Edits to a minibinder against a Fido domain-containing protein

The target was a Fido domain-containing protein from Bacteroidota.

Target sequence: MTKSGKNNRAGMTEFVDYQLVKGTLSQGFKYYAALTDPFARAIFMMFMISEVHPFNDGNGRVARVMMNAEFVRADQSRIIVPTVFREDYILALRKLTRHKDPLAYINVMTKLHQFSDNLYGTDFKELKNYLATCNAYEEPSQAKLQIIDRTIIE

Starting binder sequence: MKKKFYDAEKGEFVEIKSKKEAYEFRKRQLDFYDKKIEEEIKKGNEPFPFEIEKRFFKLEFYLKL

The predicted pose of the binder on its target:
């Protein structure tokens, strides 16, 4: 029996055969079940969906949706990736895939979680000014993300 | 320290009571996955599912410790 729709080595790199996807995902949920911290559960969920790649399309979106659902369940902010931090975010995901650095992934997601916790309120101008103070709109080559506690500058 | 981990070698959850025990457990789990990967390659099979599971273990271990 050949199953190749979700396991396209040429198009999706090292994605697994569909039958093995179910087994691999089942094992991932056992690791997930041993996690109690909401942040840990959320970023593990995103990593698990991203690595297993269980769908033909939309795996990145599903991974982010499932991760953010964990944050919402815990009454925590959804993660937002600002333009200035995009390259760090992508590099950290690549390093994790290569078995090299789970710390880089955890650190990047910790910074993004902290940044996202400051994104609240209904005053659009105030929020836009705050984002500019954080360098959020800058290009990655031009600036670094500054995570500033909003209560200090308000 | 008392933390619950999934032991993939045994297929069950275990309680780890010290940092020393945790690092000994880590070595056993990594050795287990390396053995499984090697066995699949020798069979002519794709080792990729075990490589992914090894990454799951590494991330979980770091998140807990």
């Amino acid at each position: 029996m050949t199953k190749s729709g979700k396991n396209n080595r040429a198009g999706m790199t090292e994605f697994v055969d569909y039958q093995l996807v179910k087994g691999t995902l089942s094992q991932g949920f056992k690791y997930y079940a041993a996690l109690t911290d909401p942040f840990a559960r959320a970023i593990f969920m995103m990593f698990m969906i991203s690595e297993v790649h269980p769908f033909n399309d939309g795996n990145g979106r599903v991974a982010r949706v499932m991760m953010n659902a964990e944050f919402v369940r815990a009454d925590q902010s959804r993660i937002i990736v600002p333009t200035v931090f995009r390259e760090d975010y992508i590099l950290a995901l690549r390093k994790l895939t290569r078995h090299k650095d789970p710390l880089a992934y955890i650190n990047v997601m910790t910074k993004l979680h902290q940044f996202s916790d400051n994104l609240y309120g209904t005053d659009f101008k105030e929020l836009k000014n705050y984002l500019a103070t954080c360098n959020a709109y800058e290009e990655p080559s031009q600036a670094k993300l500054q995570i500033i506690d909003r209560t200090i500058i308000e | 320290m008392k933390k619950k981990f999934y032991d993939a070698e045994k297929g069950e959850f275990v309680e780890i009571k010290s940092k020393k025990e945790a690092y000994e457990f880590r070595k056993r789990q990594l050795d287990f996955y390396d053995k499984k990967i090697e066995e699949e390659i020798k069979k002519g099979n794709e080792p990729f599912p075990f490589e992914i599971e090894k990454r799951f273990f590494k991330l979980e271990f770091y998140l807990k410790l």

All structures and binding effects described here were computed, and none was measured.

The first design changed the binder's F to Y at position 13 and L to Q at position 59. Predicted affinity fell sharply from that of the starting binder, which served as the baseline, and no reliable complex emerged. F13 had rested on target K30 and A34, while L59 lay among target F44, F47, Y105 and I106. Placing a polar amide in that hydrophobic pocket seemed the likelier cost, although the edits were not separated.

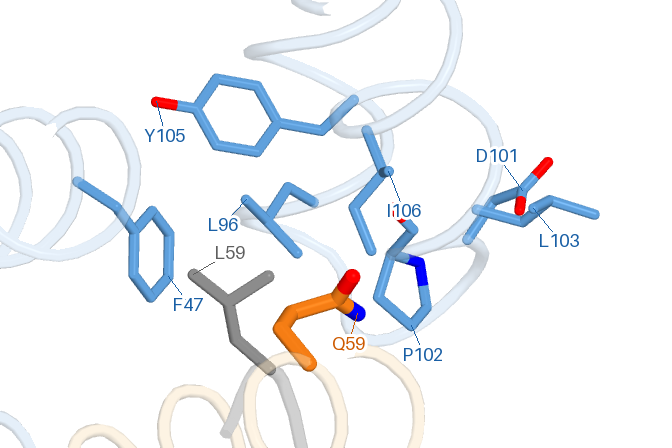
L to Q at position 59, overlaid on the baseline pose near target F47, Y105 and I106, with the old side chain gray, the new one orange and target residues blue. Dashes in these pictures mark polar contacts in a single prediction; a bond that most other predictions lack is treated as absent in the text.

The second design, F to L at position 56 with E to D at position 60, was strongly disfavored by the calculation. Its placement on the target was uncertain. In the baseline, the ring of F56 spanned target T24, G28, Y31, F44, F47, M48 and V52, and E60 lay against target Y31 and L35. Both replacements were smaller, and aspartate would hold its charge nearer the helix backbone, but neither could be singled out.

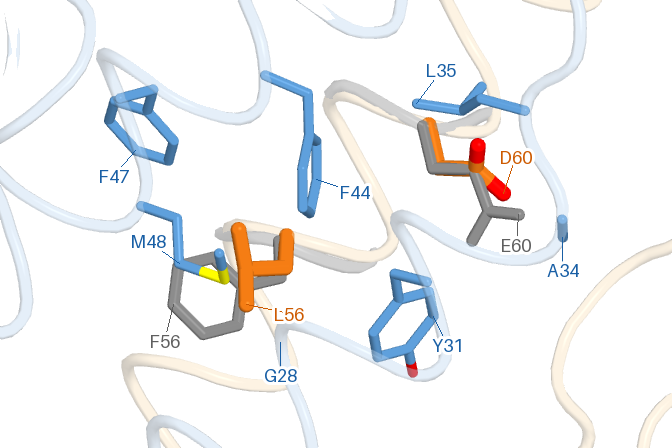
F to L at position 56 and E to D at position 60, overlaid on the baseline pose near target Y31, L35, F44 and F47.

Changing E to F at position 46 and Y to F at position 62 gave a much poorer predicted binder, with no dependable pose. Binder E46, in a loop, had made no persistent contact with the target, and Y62 had touched target I106. Phenylalanine retains the tyrosine ring, so the old contacts did not explain the loss.

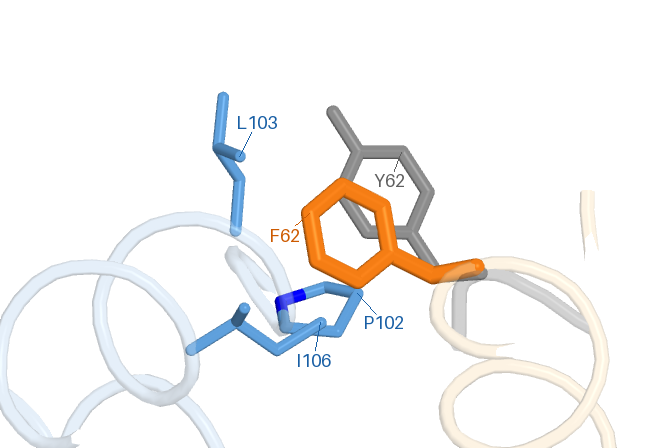
Y to F at position 62, overlaid on the baseline pose beside target P102, L103 and I106.

With K to G at position 4 and Y to L at position 62, predicted affinity dropped steeply, and the binder could not be placed with confidence. K4, on the binder's first strand, had leaned on target A34. Glycine removes that side chain and tends to destabilize strands, while leucine offers target I106 less surface than tyrosine does. Either could have contributed.

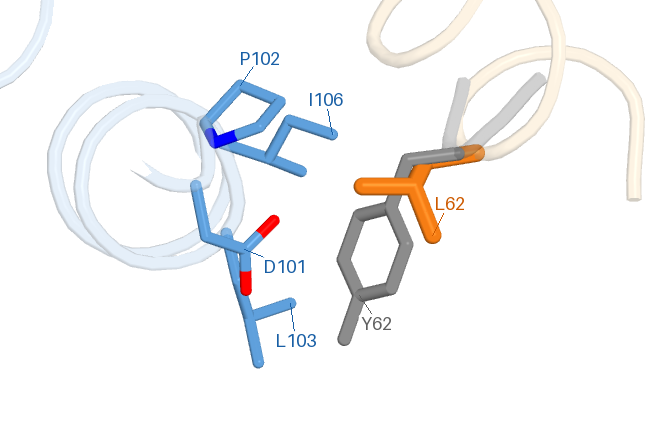
Y to L at position 62, with target P102, L103 and I106.

The next design combined F to N at position 56 with Y to W at position 62 and was heavily disfavored by the calculation. No trustworthy pose was obtained. Asparagine replaced the ring that had lain against target Y31, F44 and F47 with a small polar group, and tryptophan added bulk beside target I106. Their separate effects remained unknown.

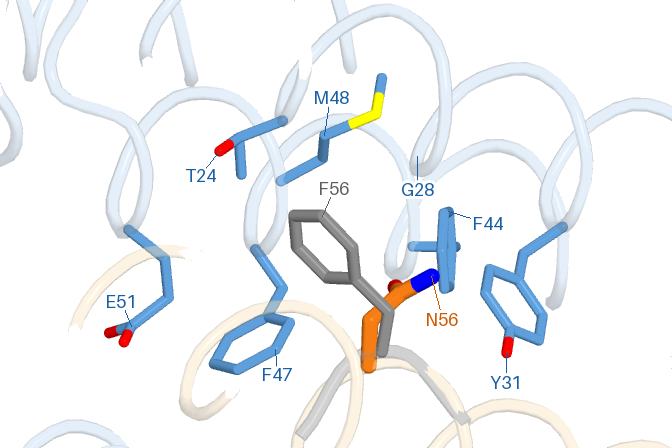
F to N at position 56, overlaid on the baseline pose among target Y31, F44, F47 and M48.

P to R at position 49, together with R to H at position 55, produced a far poorer predicted binder. P49 had sat against target L20, whereas R49 only grazed target G23, T24 and Q27. R55 had formed a salt bridge with target E51 and hydrogen bonds to target H99 and the T97 backbone. H55 touched target F47, L96 and K100, but of those polar links it retained only a hydrogen bond to E51. Histidine is shorter and mostly uncharged, so weaker pairing with this acidic residue may have been part of the cost.

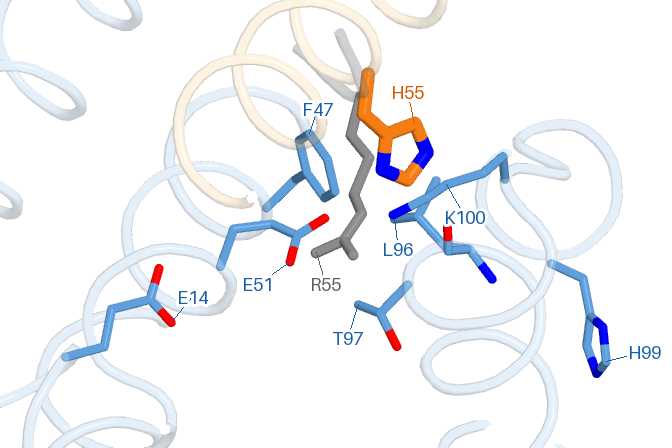
R to H at position 55, with target F47, E51, T97 and H99.

Substituting Y to K at position 62 and K to L at position 64 lowered predicted affinity greatly and left the binding mode unresolved. Y62 had covered target I106, a nonpolar neighbor poorly matched to a charged group. K64 had touched target A34 and L35 and donated a hydrogen bond to the A34 backbone, which a leucine side chain cannot do.

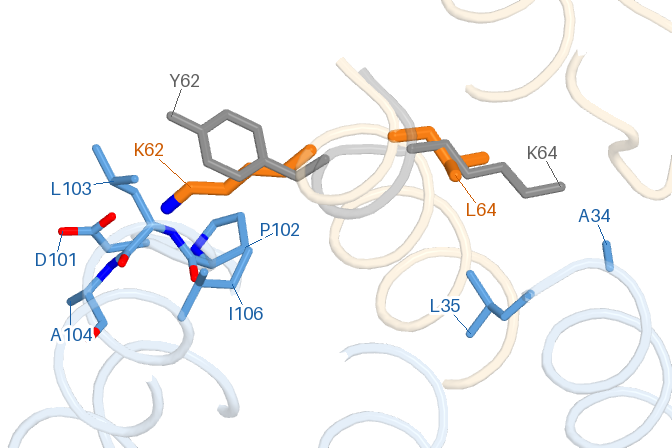
K to L at position 64 and Y to K at position 62, overlaid on the baseline pose near target A34, L35 and I106.

The eighth design paired K to R at position 4 with L to Q at position 59. The calculation strongly disfavored it and found no convincing complex. Arginine preserved a long, positive side chain where K4 had met target A34. This second loss involving glutamine at 59 strengthened the inference that the pocket lined by target F44, F47, Y105 and I106 preferred a nonpolar occupant.

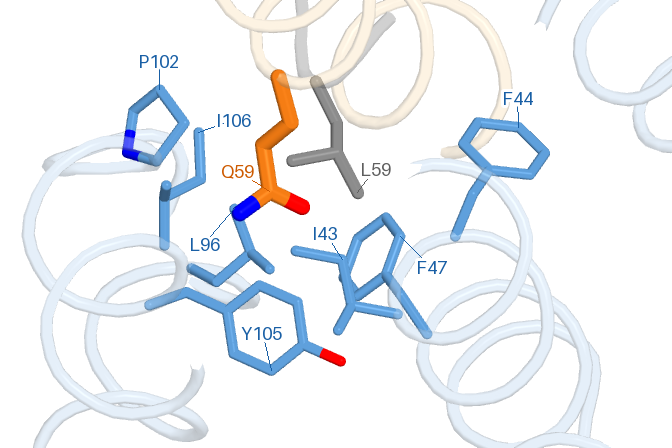
L to Q at position 59, overlaid on the baseline pose near target F44, F47, Y105 and I106.

Y to F at position 6 and E to H at position 46 made a much poorer predicted binder. F6 lay on target K30 and Y31 as Y6 had, and position 46 still had no lasting target contact. Elsewhere, binder F13 lost target K30 and binder L63 gained target F44. These small shifts did not account for so large a drop.

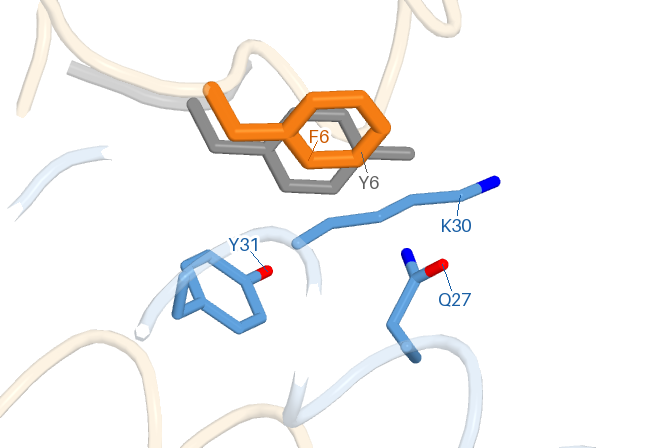
Y to F at position 6, with target Q27, K30 and Y31.

When F to W at position 56 was combined with Y to N at position 62, predicted affinity fell a long way, and no pose could be trusted. The larger indole may have fitted poorly where F56 had approached target G28, Y31 and F44. However, asparagine also removed the ring beside target I106, and every design altering Y62 had lost heavily, whatever its other edit.

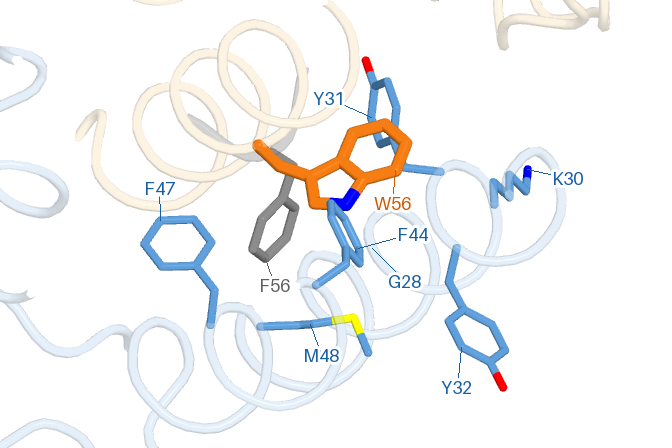
F to W at position 56, overlaid on the baseline pose among target G28, Y31, F44 and F47.

The eleventh design carried F to Y at position 13 and I to S at position 52, and it was favored by the calculation. Y13 kept the contacts with target K30 and A34 and added a hydrogen bond to the K30 backbone. S52 gave up the contact of I52 with target T24 and hydrogen-bonded to target E51. Binder F56 also reached E51, while binder R55 lost target H99. Each new hydroxyl thus found a polar partner, a plausible source of the gain, and the result pointed further to Q59 as the problem in the first design. This design became the baseline.

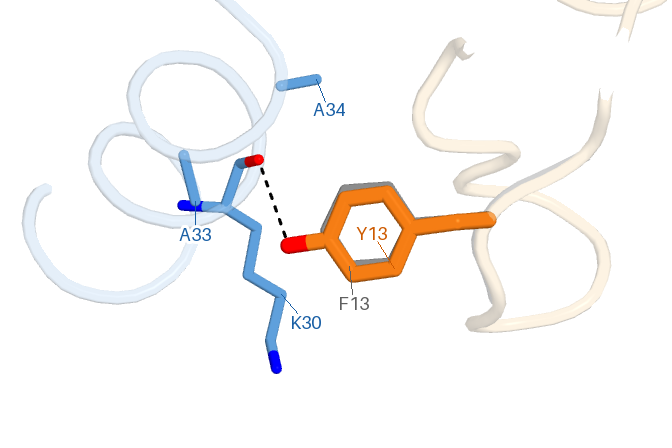
F to Y at position 13, with target K30, A33 and A34.

With E to Q at position 53 and K to Q at position 64, predicted affinity rose. Q53 lay against target Q27, as E53 had. Q64 kept target L35 but lost the contact and backbone hydrogen bond with target A34, and binder L63 lost target I106. The contacts did not explain the gain, although neutral amides may be cheaper than charges to shield from water. Both edits were carried forward.

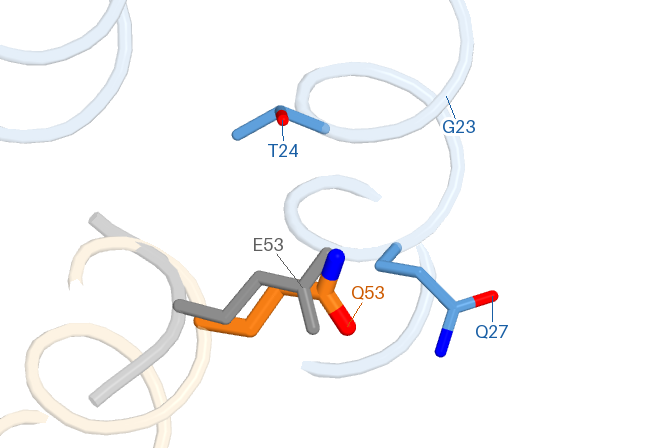
E to Q at position 53, with target G23, T24 and Q27.

K to E at position 58 and E to A at position 60 yielded a better predicted binder. K58 had made no stable target contact, while E58 brushed target K100 and P102, bringing a negative charge near the lysine. A60 kept target Y31 and exchanged L35 for F44. Binder L63 regained target I106 as Y62 lost it, and binder Q64 formed a hydrogen bond to the target A34 backbone. Replacing a carboxylate with a methyl group among hydrophobic residues may have let the helix settle better. The pair joined the baseline.

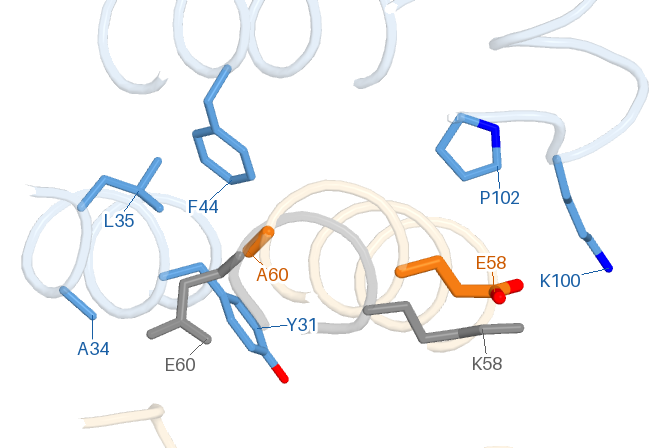
E to A at position 60 and K to E at position 58, with target Y31, F44, K100 and P102.

The following design changed Q to F at position 53 and F to D at position 56, and predicted affinity was essentially unchanged. F53 touched target T24 as well as Q27. D56 kept only target Y31 and F44 from the broad patch F56 had covered, and it put a negative charge near target E51. Target Q27 lost a hydrogen bond to binder Y6 and gained one to binder Y33. The new ring may have offset the lost one, but the contacts did not fully explain this tolerance. F56 was evidently not indispensable in this setting. The baseline was retained.

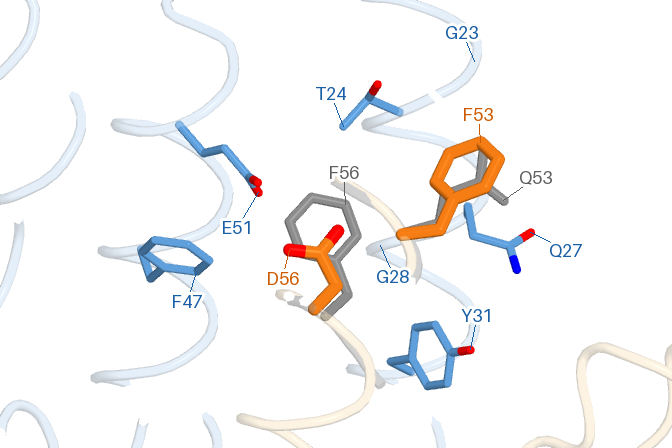
F to D at position 56 and Q to F at position 53, with target T24, Q27, Y31 and E51.

Y to F at position 33 with L to F at position 59 was neither favored nor disfavored by the calculation. F33, on the binder's first helix, lost the hydrogen bond of Y33 to target Y31 and scarcely reached that residue. F59 kept the pocket contacts of L59 and added target I43 and L96. The pocket therefore appeared to accept a larger hydrophobic group, whose extra packing may have balanced the lost bond. Neither edit was kept.

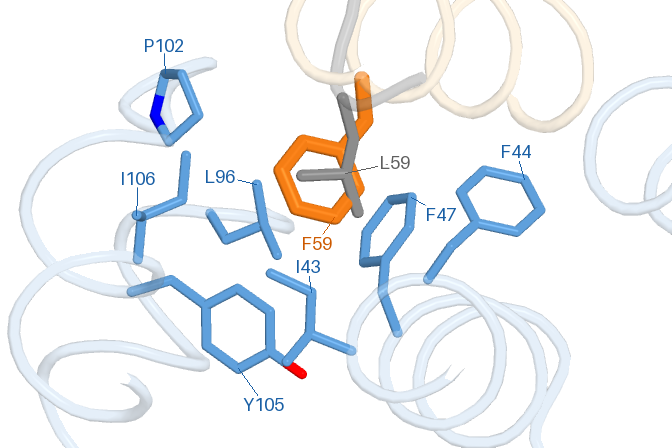
L to F at position 59, with target I43, F44, F47, L96 and I106.

Changing R to K at position 55 and L to I at position 63 raised predicted affinity. K55 preserved the salt bridge with target E51 and the contact with F47, and it hydrogen-bonded to the target T97 backbone. It also touched target K100, but without the close approach of like charges seen for R55. I63 kept target A40, I43 and I106 while losing L35 and F44, and binder Q64 lost its hydrogen bond to target A34. A better-placed positive charge was one possible explanation, though neither edit was tested alone. This design became the baseline.

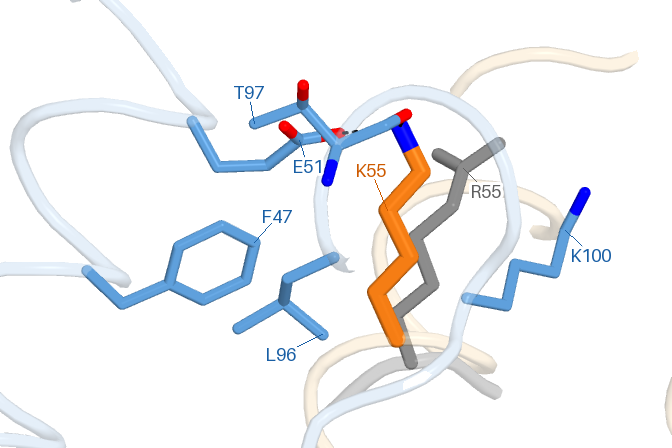
R to K at position 55, with target F47, E51, T97 and K100.

K to D at position 55 and A to L at position 60 gave a far poorer predicted binder, lacking any reliable pose. Aspartate would replace the salt bridge to target E51 with repulsion, and leucine might crowd the place A60 had occupied against target Y31 and F44. The charge reversal seemed the stronger suspect, since the longer glutamate had once fitted at 60.

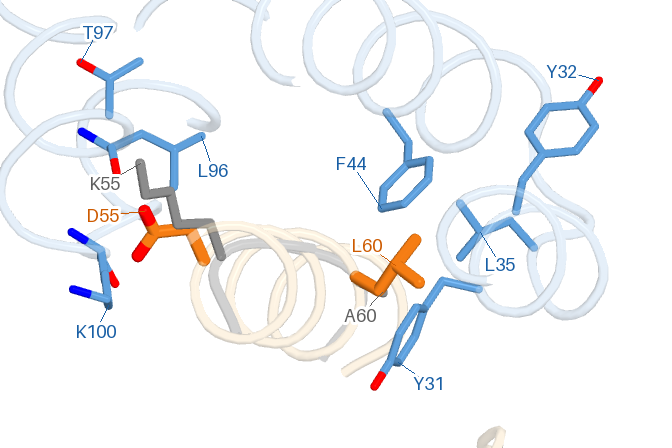
K to D at position 55 and A to L at position 60, overlaid on the baseline pose near target Y31, F44, T97 and K100.

The design with Y to A at position 33 and L to N at position 59 was strongly disfavored by the calculation, and its position on the target was indeterminate. Alanine removed the ring and hydroxyl that had reached target Y31. Asparagine put a polar group into the pocket formed by target F44, F47, L96, P102, Y105 and I106, consistent with the losses that accompanied glutamine there.

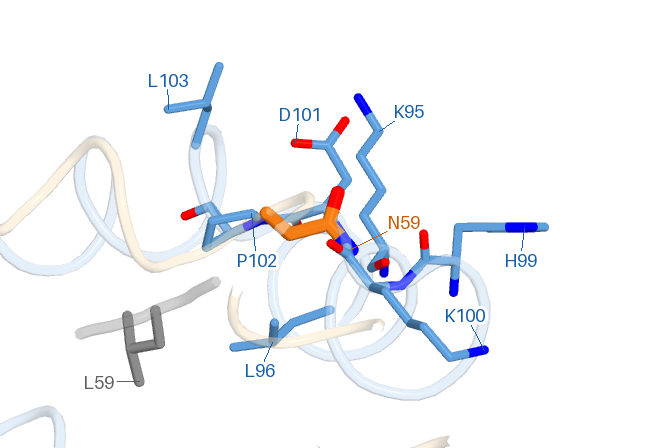
L to N at position 59, overlaid on the baseline pose near target L96, P102 and L103.

The best design overall was the sixteenth, a far better predicted binder than the start, with a confidently modelled interface. It carried Y13, S52, Q53, K55, E58, A60, I63 and Q64 as its edits.

Final binder sequence: MKKKFYDAEKGEYVEIKSKKEAYEFRKRQLDFYDKKIEEEIKKGNEPFPFESQKKFFELAFYIQL

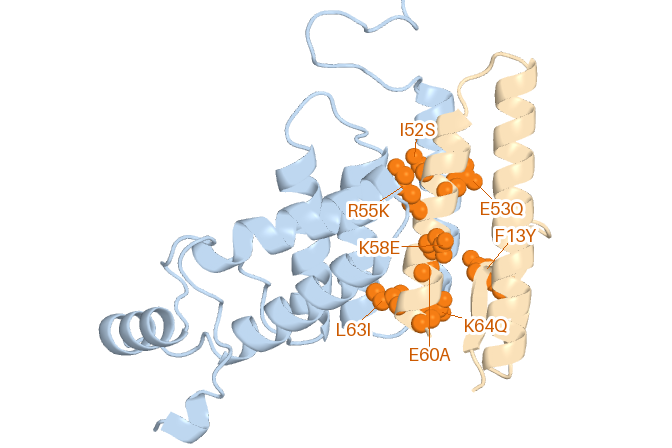
The final complex, with the target pale blue, the binder pale orange and the side chains that differ from the start as orange spheres.

Taken together, the predictions favored a binder whose second helix laid nonpolar side chains along the target's hydrophobic helical surface. Position 59 suited leucine or phenylalanine against target F44, F47, Y105 and I106, with alanine at 60 beside Y31 and isoleucine at 63 beside A40 and I43. Phenylalanine at 56 covered the broadest patch, although aspartate was tolerated when accompanied by phenylalanine at 53. Around this core, the favored designs offered target E51 a positive charge at 55 and a serine hydroxyl at 52, and they placed glutamate at 58 and glutamine at 53 and 64. Tyrosines at 6, 13 and 33 supplied hydrogen bonds to target Q27, the K30 backbone and Y31, respectively.

The predictions argued against polar amides at 59, histidine or aspartate at 55, and replacement of Y62 or, for unexplained reasons, E46. Because every design carried paired edits, each of these single-position preferences remained an inference.